# Editing a minibinder against a YciI family protein

The target is a YciI family protein from Bacteroidota, or possibly one domain of it. Its site is largely helical, with exposed leucines and a proline bordered by charged side chains.

Target sequence: MKQYLLLLKGKKELDYSPEQLQKRLEEYRTWVTTIEEHYVADNRLERIGAHISQKNEITTDGPFLEAKEIIAGFIIIKATNLDEAVTISNSSPLLNYFEIYVRPMVPND

Starting minibinder, 81 residues: SEEQLEELEEKIEEVEELMADEGADEFAEAYFEEKYGKDEYEKSKKLWKKARERGDYELLSLVEEFFAEAFEKYAEAQAAQ

Computed backbone of the complex, before any changes:
Amino acid sequence: MKQYLLLLKGKKELDYSPEQLQKRLEEYRTWVTTIEEHYVADNRLERIGAHISQKNEITTDGPFLEAKEIIAGFIIIKATNLDEAVTISNSSPLLNYFEIYVRPMVPND
Amino acid sequence: SEEQLEELEEKIEEVEELMADEGADEFAEAYFEEKYGKDEYEKSKKLWKKARERGDYELLSLVEEFFAEAFEKYAEAQAAQ
């Protein structure tokens, strides 16, 4: 199976209540068990980072910038083709909180 | 990783120290209520206790960010006086 990157973009997490984020986490954990055979890895990303637009043009990227989309995390799944990866991604409860960008990963043999 | 877990434990200790500080605690309660609604600070503290009891560090990390933001605002307000 080929690997697919699911990039999670959306509003800042602090725009939700702690209870809403707990519910999100529980729904996510349940969903992962339903796709267990396709699941590879995931990580939540910290709120603050950097944007480098070109050499020596570096700005802070994070929650204090205007209403920009936040790169909140990523998930790696395996699937036989893009259509299957999209079907799996479309079943995710994370769509209540994020947009998901599904990108095939180039193998590096 | 061990390094990431140690960093989180330091953040947890900092939050708990500020929760015990009457001024910070009162400020954070008002901040939570304005931003998330009535009783949300107490609900979040109960969630914190549950996550600690269960050893659920992923949930602790999420909830810690809410307290950290409130306490950062407290520090800003104190510095502006």

The binder's helices 2, 3 and 4 cover target L14, P18, L21 and L25, while its acidic side chains meet target R29, R44 and R47. Every structure and binding effect described here is computed, not measured. Each mutant is made from and compared with the reference, the best design so far.

## K43H

What happens when histidine replaces a lysine in binder helix 3?

Prediction: K43H is very harmful to modelled binding. The lysine only grazes target E19, yet the mutant cannot be placed reliably on the target. So faint a contact does not explain the effect.

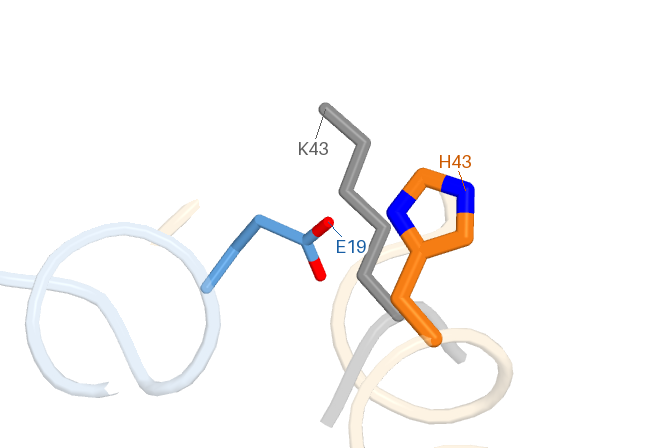
Binder K43H beside target E19, with the old side chain gray, the new one orange and the target blue. Dashes in these pictures mark polar contacts in a single prediction; the description keeps to bonds found in a majority of the models.

## L62W and F66M

How does binder helix 4 fare with a different pair of hydrophobic side chains?

Prediction: L62W with F66M greatly reduces expected binding. In the reference, L62 rests against target L25 and R44, and F66 covers target L14, Y16, S17, P18 and L21. No dependable complex emerges for the mutant. Tryptophan may be too bulky, but the edits cannot be judged separately.

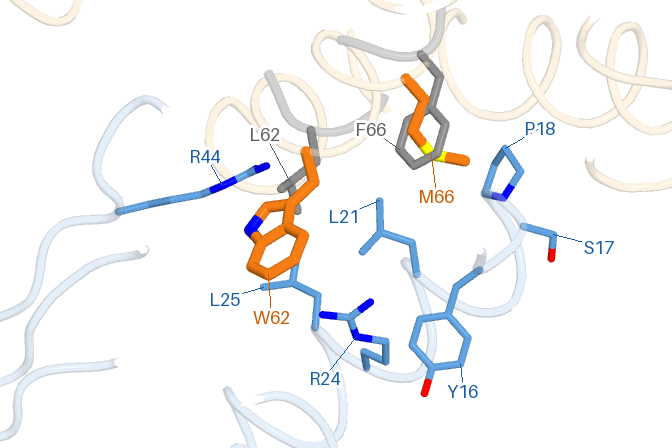
Binder L62W and F66M among target Y16, P18, L21, L25 and R44.

## K35Q and Y36F

What if binder helix 2 gives up a charge and a hydroxyl group?

Prediction: K35Q with Y36F is predicted to be very harmful. K35 merely brushes target L14, whereas Y36 hydrogen-bonds to that residue's backbone and lies against target Y16, S17 and P18. The mutant's placement is uncertain. Losing the tyrosine hydroxyl is a plausible cause, though it is not tested alone.

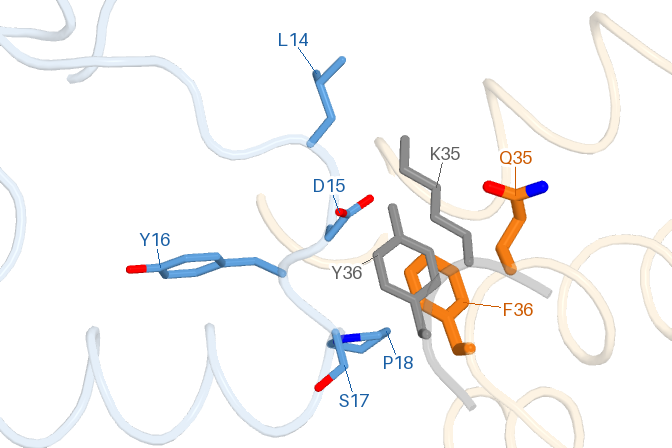
Binder K35Q and Y36F beside target L14 through P18.

## E58R

What does reversing a charge in binder helix 4 do?

Prediction: E58R reduces computed binding. Both side chains contact target L25, but arginine trades the salt bridge with target R29 for one with target D42. The new pairing apparently does not compensate for the old.

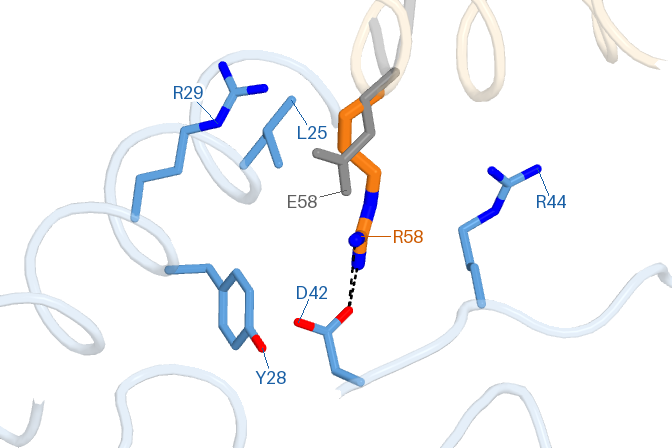
Binder E58R with target L25, R29, D42 and R44.

## L62H

Can histidine stand in for this leucine of binder helix 4?

Prediction: L62H is expected to be harmful. Histidine keeps the contacts with target L25 and R44 and adds target L21, while binder E58 loses touch with L25. A polar ring may suit this greasy surface less well than leucine.

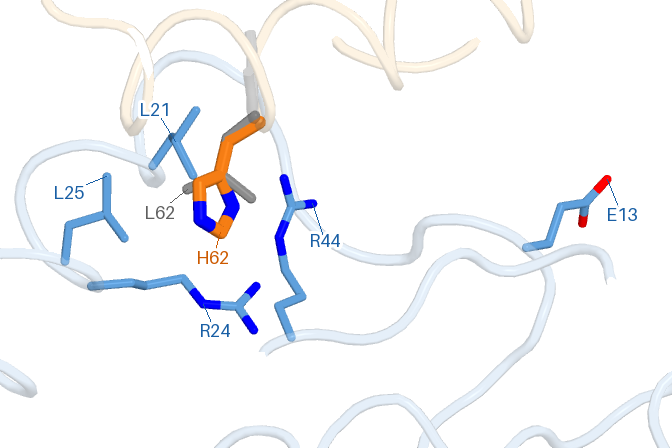
Binder L62H with target L21, L25 and R44.

## L59S

What about a small polar residue one turn earlier in the helix?

Prediction: With L59S, modelled binding is reduced. Binder L59 sits against target Q22 and L25, and the mutant finds no trustworthy position. Serine probably offers too little nonpolar surface to cover them.

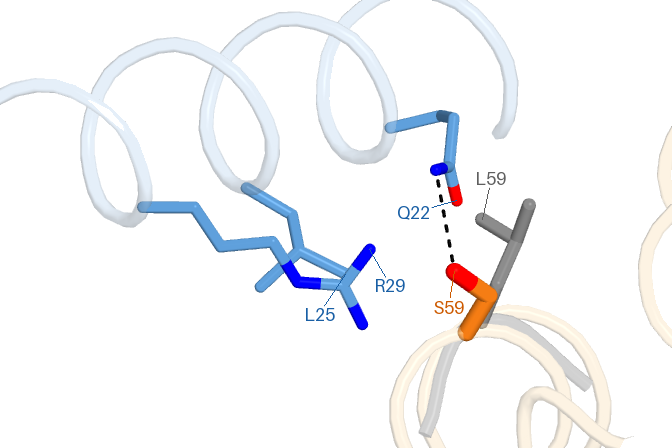
Binder L59S near target Q22, L25 and R29.

## E58H

How does a mostly neutral side chain do at binder position 58?

Prediction: E58H sharply reduces predicted binding. The bound arrangement is unresolved, but histidine cannot supply glutamate's negative charge, so a lost salt bridge with target R29 is a likely contributor.

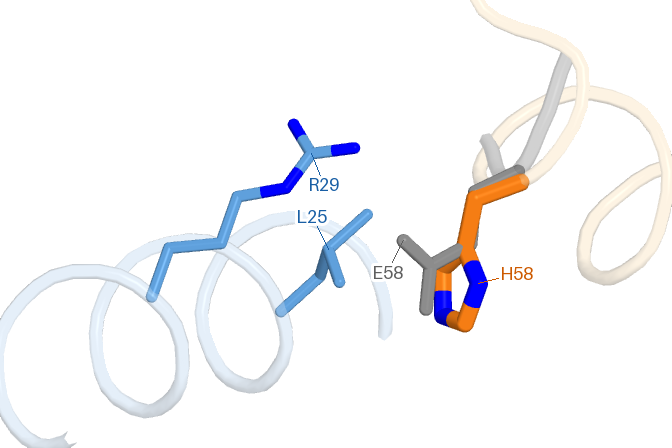
Binder E58H near target L25 and R29.

## E58Y and F66L

What if binder helix 4 gains one aromatic ring and loses another?

Prediction: E58Y with F66L is predicted to be very harmful. No reliable complex results. Tyrosine lacks the charge that pairs with target R29, and leucine offers less surface than phenylalanine around target P18. Either edit, or both, could be responsible.

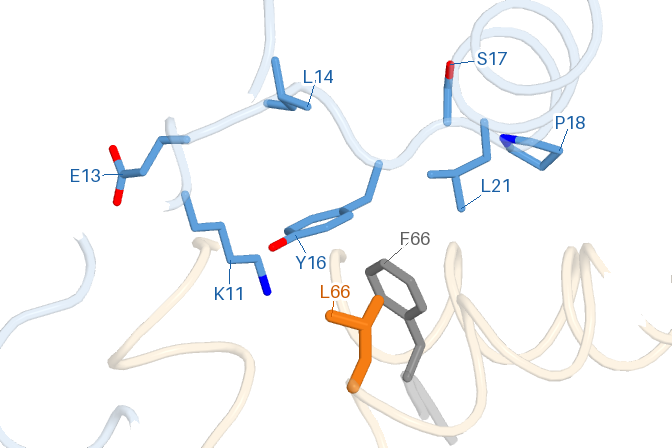
Binder F66L with target L14, Y16, S17, P18 and L21.

## E72R

Does a charge reversal farther along binder helix 4 matter?

Prediction: E72R reduces expected binding. Neither side chain touches the target consistently, so direct contacts leave this result unexplained.

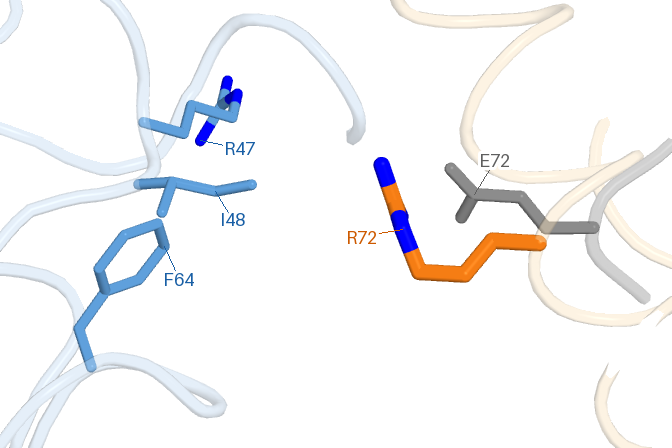
Binder E72R with target R47, I48 and F64.

## K43E and L59K

What follows from an acid in binder helix 3 and a base in helix 4?

Prediction: Computed binding is greatly reduced by K43E with L59K. The mutant cannot be positioned with confidence. Glutamate might repel target E19, and lysine brings a charge to where leucine covered target Q22 and L25, but their shares are unknown.

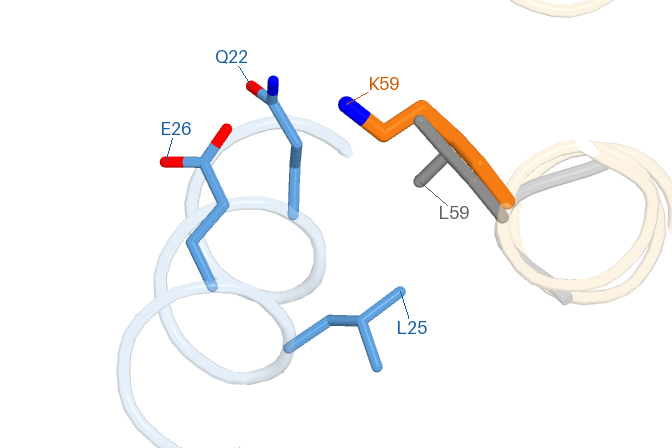
Binder L59K, overlaid on the earlier design's pose, near target Q22, L25 and E26.

## R54K

What comes of exchanging one basic residue for another in binder helix 3?

Prediction: R54K is predicted to be helpful, and this mutant replaces the starting design as the reference. Neither arginine nor lysine makes a lasting target contact, so the interface offers no explanation.

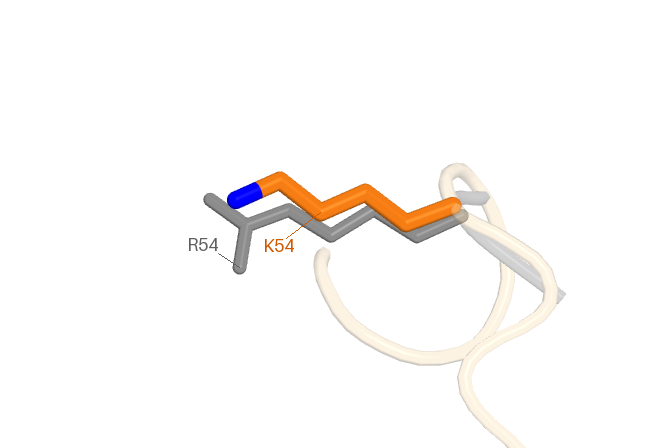
Binder R54K, with no target residue near enough to draw.

## L62Q

How does glutamine fare at binder position 62?

Prediction: L62Q greatly reduces modelled binding. Glutamine retains target L25 and R44 and reaches target L21, but the surroundings shift. Binder E58 switches its salt bridge from target R29 to R44, binder Y36 loses its hydrogen bond to target L14, and binder L47 leaves target P18. Gains such as a salt bridge from binder K43 to target E19 seem insufficient. As with histidine, polarity appears unwelcome here.

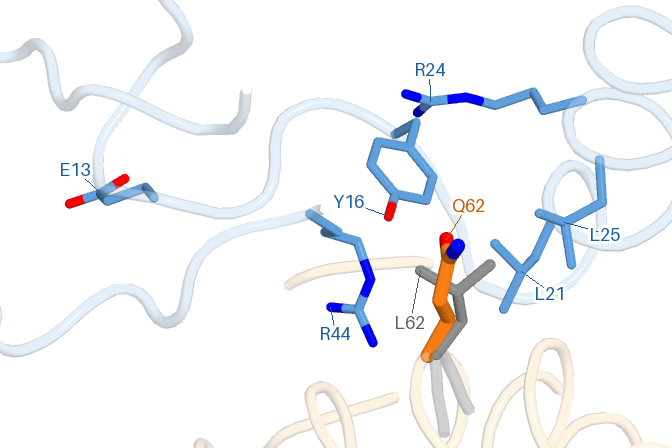
Binder L62Q with target L21, R24, L25 and R44.

## L59N

Can asparagine, close to leucine in size, serve at binder position 59?

Prediction: L59N is expected to be very harmful. Leucine's fit against target Q22 and L25 gives way to an uncertain complex. Taken with L59S, this suggests that the position needs nonpolar character as well as bulk.

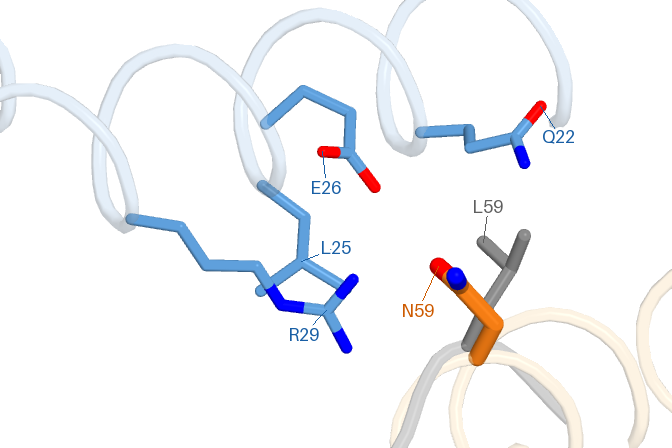
Binder L59N near target Q22, L25, E26 and R29.

## S61V

What if a serine in binder helix 4 becomes valine?

Prediction: S61V strongly reduces predicted binding. Serine hydrogen-bonds to target R44, whereas valine holds no stable contact. Binder Y36 also loses its hydrogen bond to target L14, and binder F66 its contact there, although binder K43 pairs with target E19. The serine may help keep the whole interface aligned.

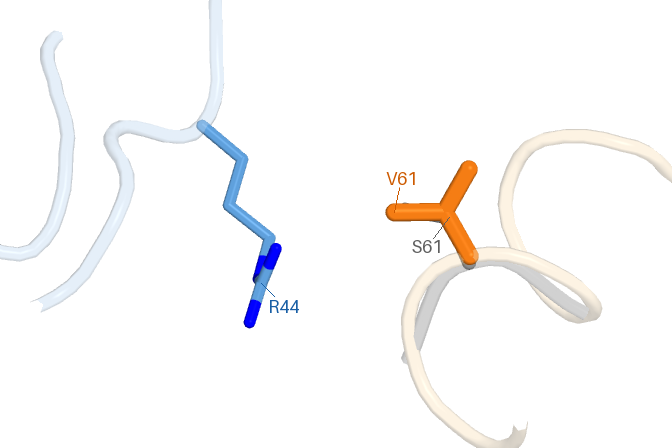
Binder S61V beside target R44.

## L59Y and L62D

How do tyrosine and aspartate do in place of these leucines of binder helix 4?

Prediction: L59Y with L62D is very harmful to computed binding. Both leucines lean on target L25, and without them no convincing placement appears. Burying aspartate's charge is probably costly, though tyrosine may contribute too.

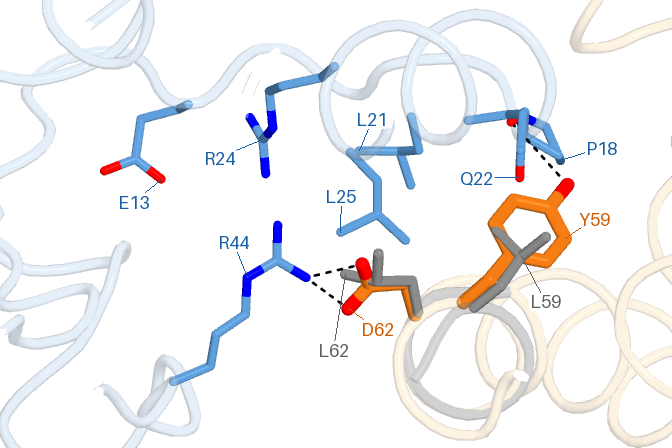
Binder L59Y and L62D with target L21, Q22, L25 and R44.

## L47I and F66S

What results from a differently branched side chain in binder helix 3 and a much smaller one in helix 4?

Prediction: L47I with F66S improves predicted binding, and both edits join R54K in the reference. Isoleucine keeps target P18 and Q22 and adds E19. Serine retains only target P18 from phenylalanine's broad footprint. Meanwhile binder F32 and V63 reach that proline, and binder K43 forms a salt bridge with target E19. Removing the ring may let the helices settle around the proline, but neither edit can be credited alone.

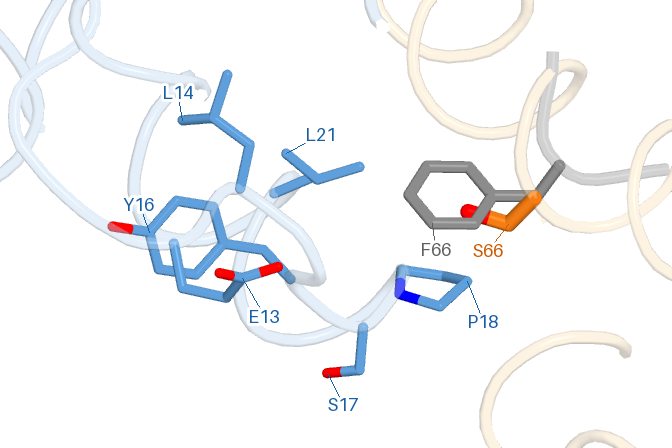
Binder F66S with target L14, Y16, S17, P18 and L21.

## E58L

Would a purely hydrophobic side chain suit binder position 58?

Prediction: E58L is predicted to be harmful. Leucine still touches target L25 and avoids glutamate's closeness to the like-charged target D42. However, the salt bridge with target R29 goes, as does a backbone hydrogen bond between binder S61 and target R44. Again the acid seems worth keeping.

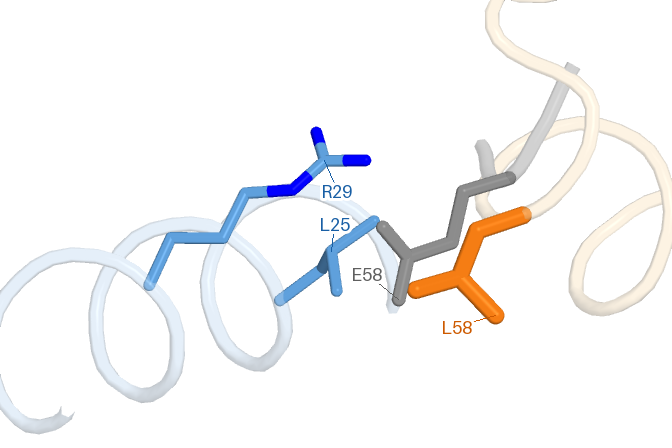
Binder E58L beside target L25 and R29.

## E69F

What does an aromatic ring do at position 69 of binder helix 4?

Prediction: With E69F, expected binding is improved, and the edit is carried into the reference. The glutamate has no persistent target contact by this stage, whereas phenylalanine lies against target L14. Binder E65 now touches that leucine too, and binder E58 is no longer close to target D42. Burying the exposed leucine probably accounts for the gain.

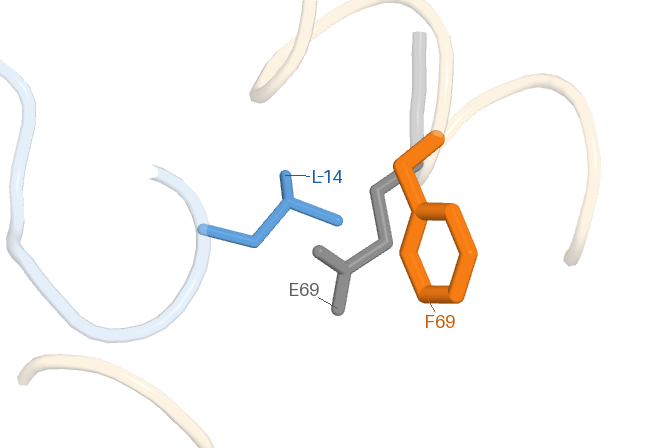
Binder E69F beside target L14.

## K43E and S66F

What if binder position 43 turns acidic while phenylalanine returns to position 66?

Prediction: K43E with S66F greatly reduces modelled binding, so the reference stands. The salt bridge with target E19 becomes a meeting of like charges. Phenylalanine regains its old footprint, but binder F32 loses target P18 and binder L62 loses target L21. New salt bridges, from binder K11 and E65 to target E46 and R44 respectively, apparently fall short. Repulsion and crowding are both plausible, and this pair cannot distinguish them.

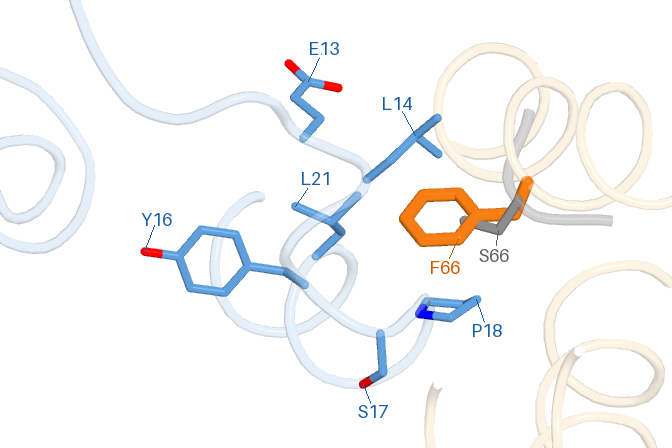
Binder S66F with target L14, Y16, S17, P18 and L21.

## L47I, R54K, F66S and E69F together

The best design overall carries these four edits. Its predicted binding is greatly improved over the start, and its interface is modelled with confidence.

Final sequence: SEEQLEELEEKIEEVEELMADEGADEFAEAYFEEKYGKDEYEKSKKIWKKAREKGDYELLSLVEESFAFAFEKYAEAQAAQ

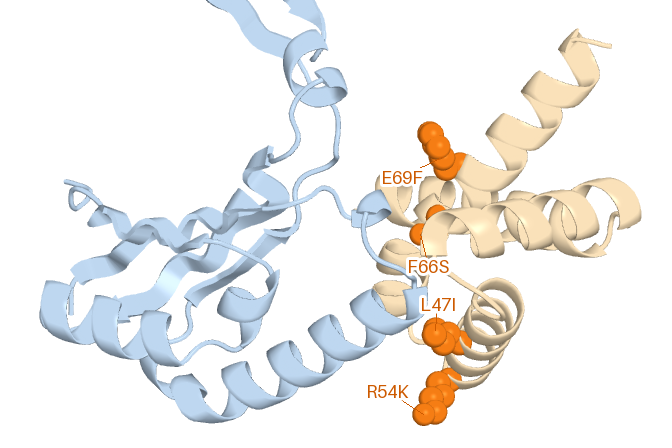
The whole final complex, with the target pale blue, the binder pale orange and side chains that differ from the start as orange spheres.

What does this target want from a binder? The predictions favor nonpolar cover for its exposed hydrophobic residues: leucines at binder positions 59 and 62 over target L25, and phenylalanine at binder position 69 over target L14. Around target P18 they favor binder I47 with a small S66, supported only as a pair. They also prefer lysine at binder position 54, for no visible reason.

At the rim, they favor matched polar partners: binder E58 for target R29, and binder S61 for target R44. Binder K43 opposite target E19 and binder Y36 at the backbone of target L14 also look worth keeping, though the tyrosine is only ever edited alongside its neighbor.

The predictions argue against polar residues at binder positions 59 and 62, against removing the charges at 43 and 58 or reversing the one at 72, and against valine at 61. They also warn against judging a side chain by how much of the target it touches, since a wider reach can come at its neighbors' expense.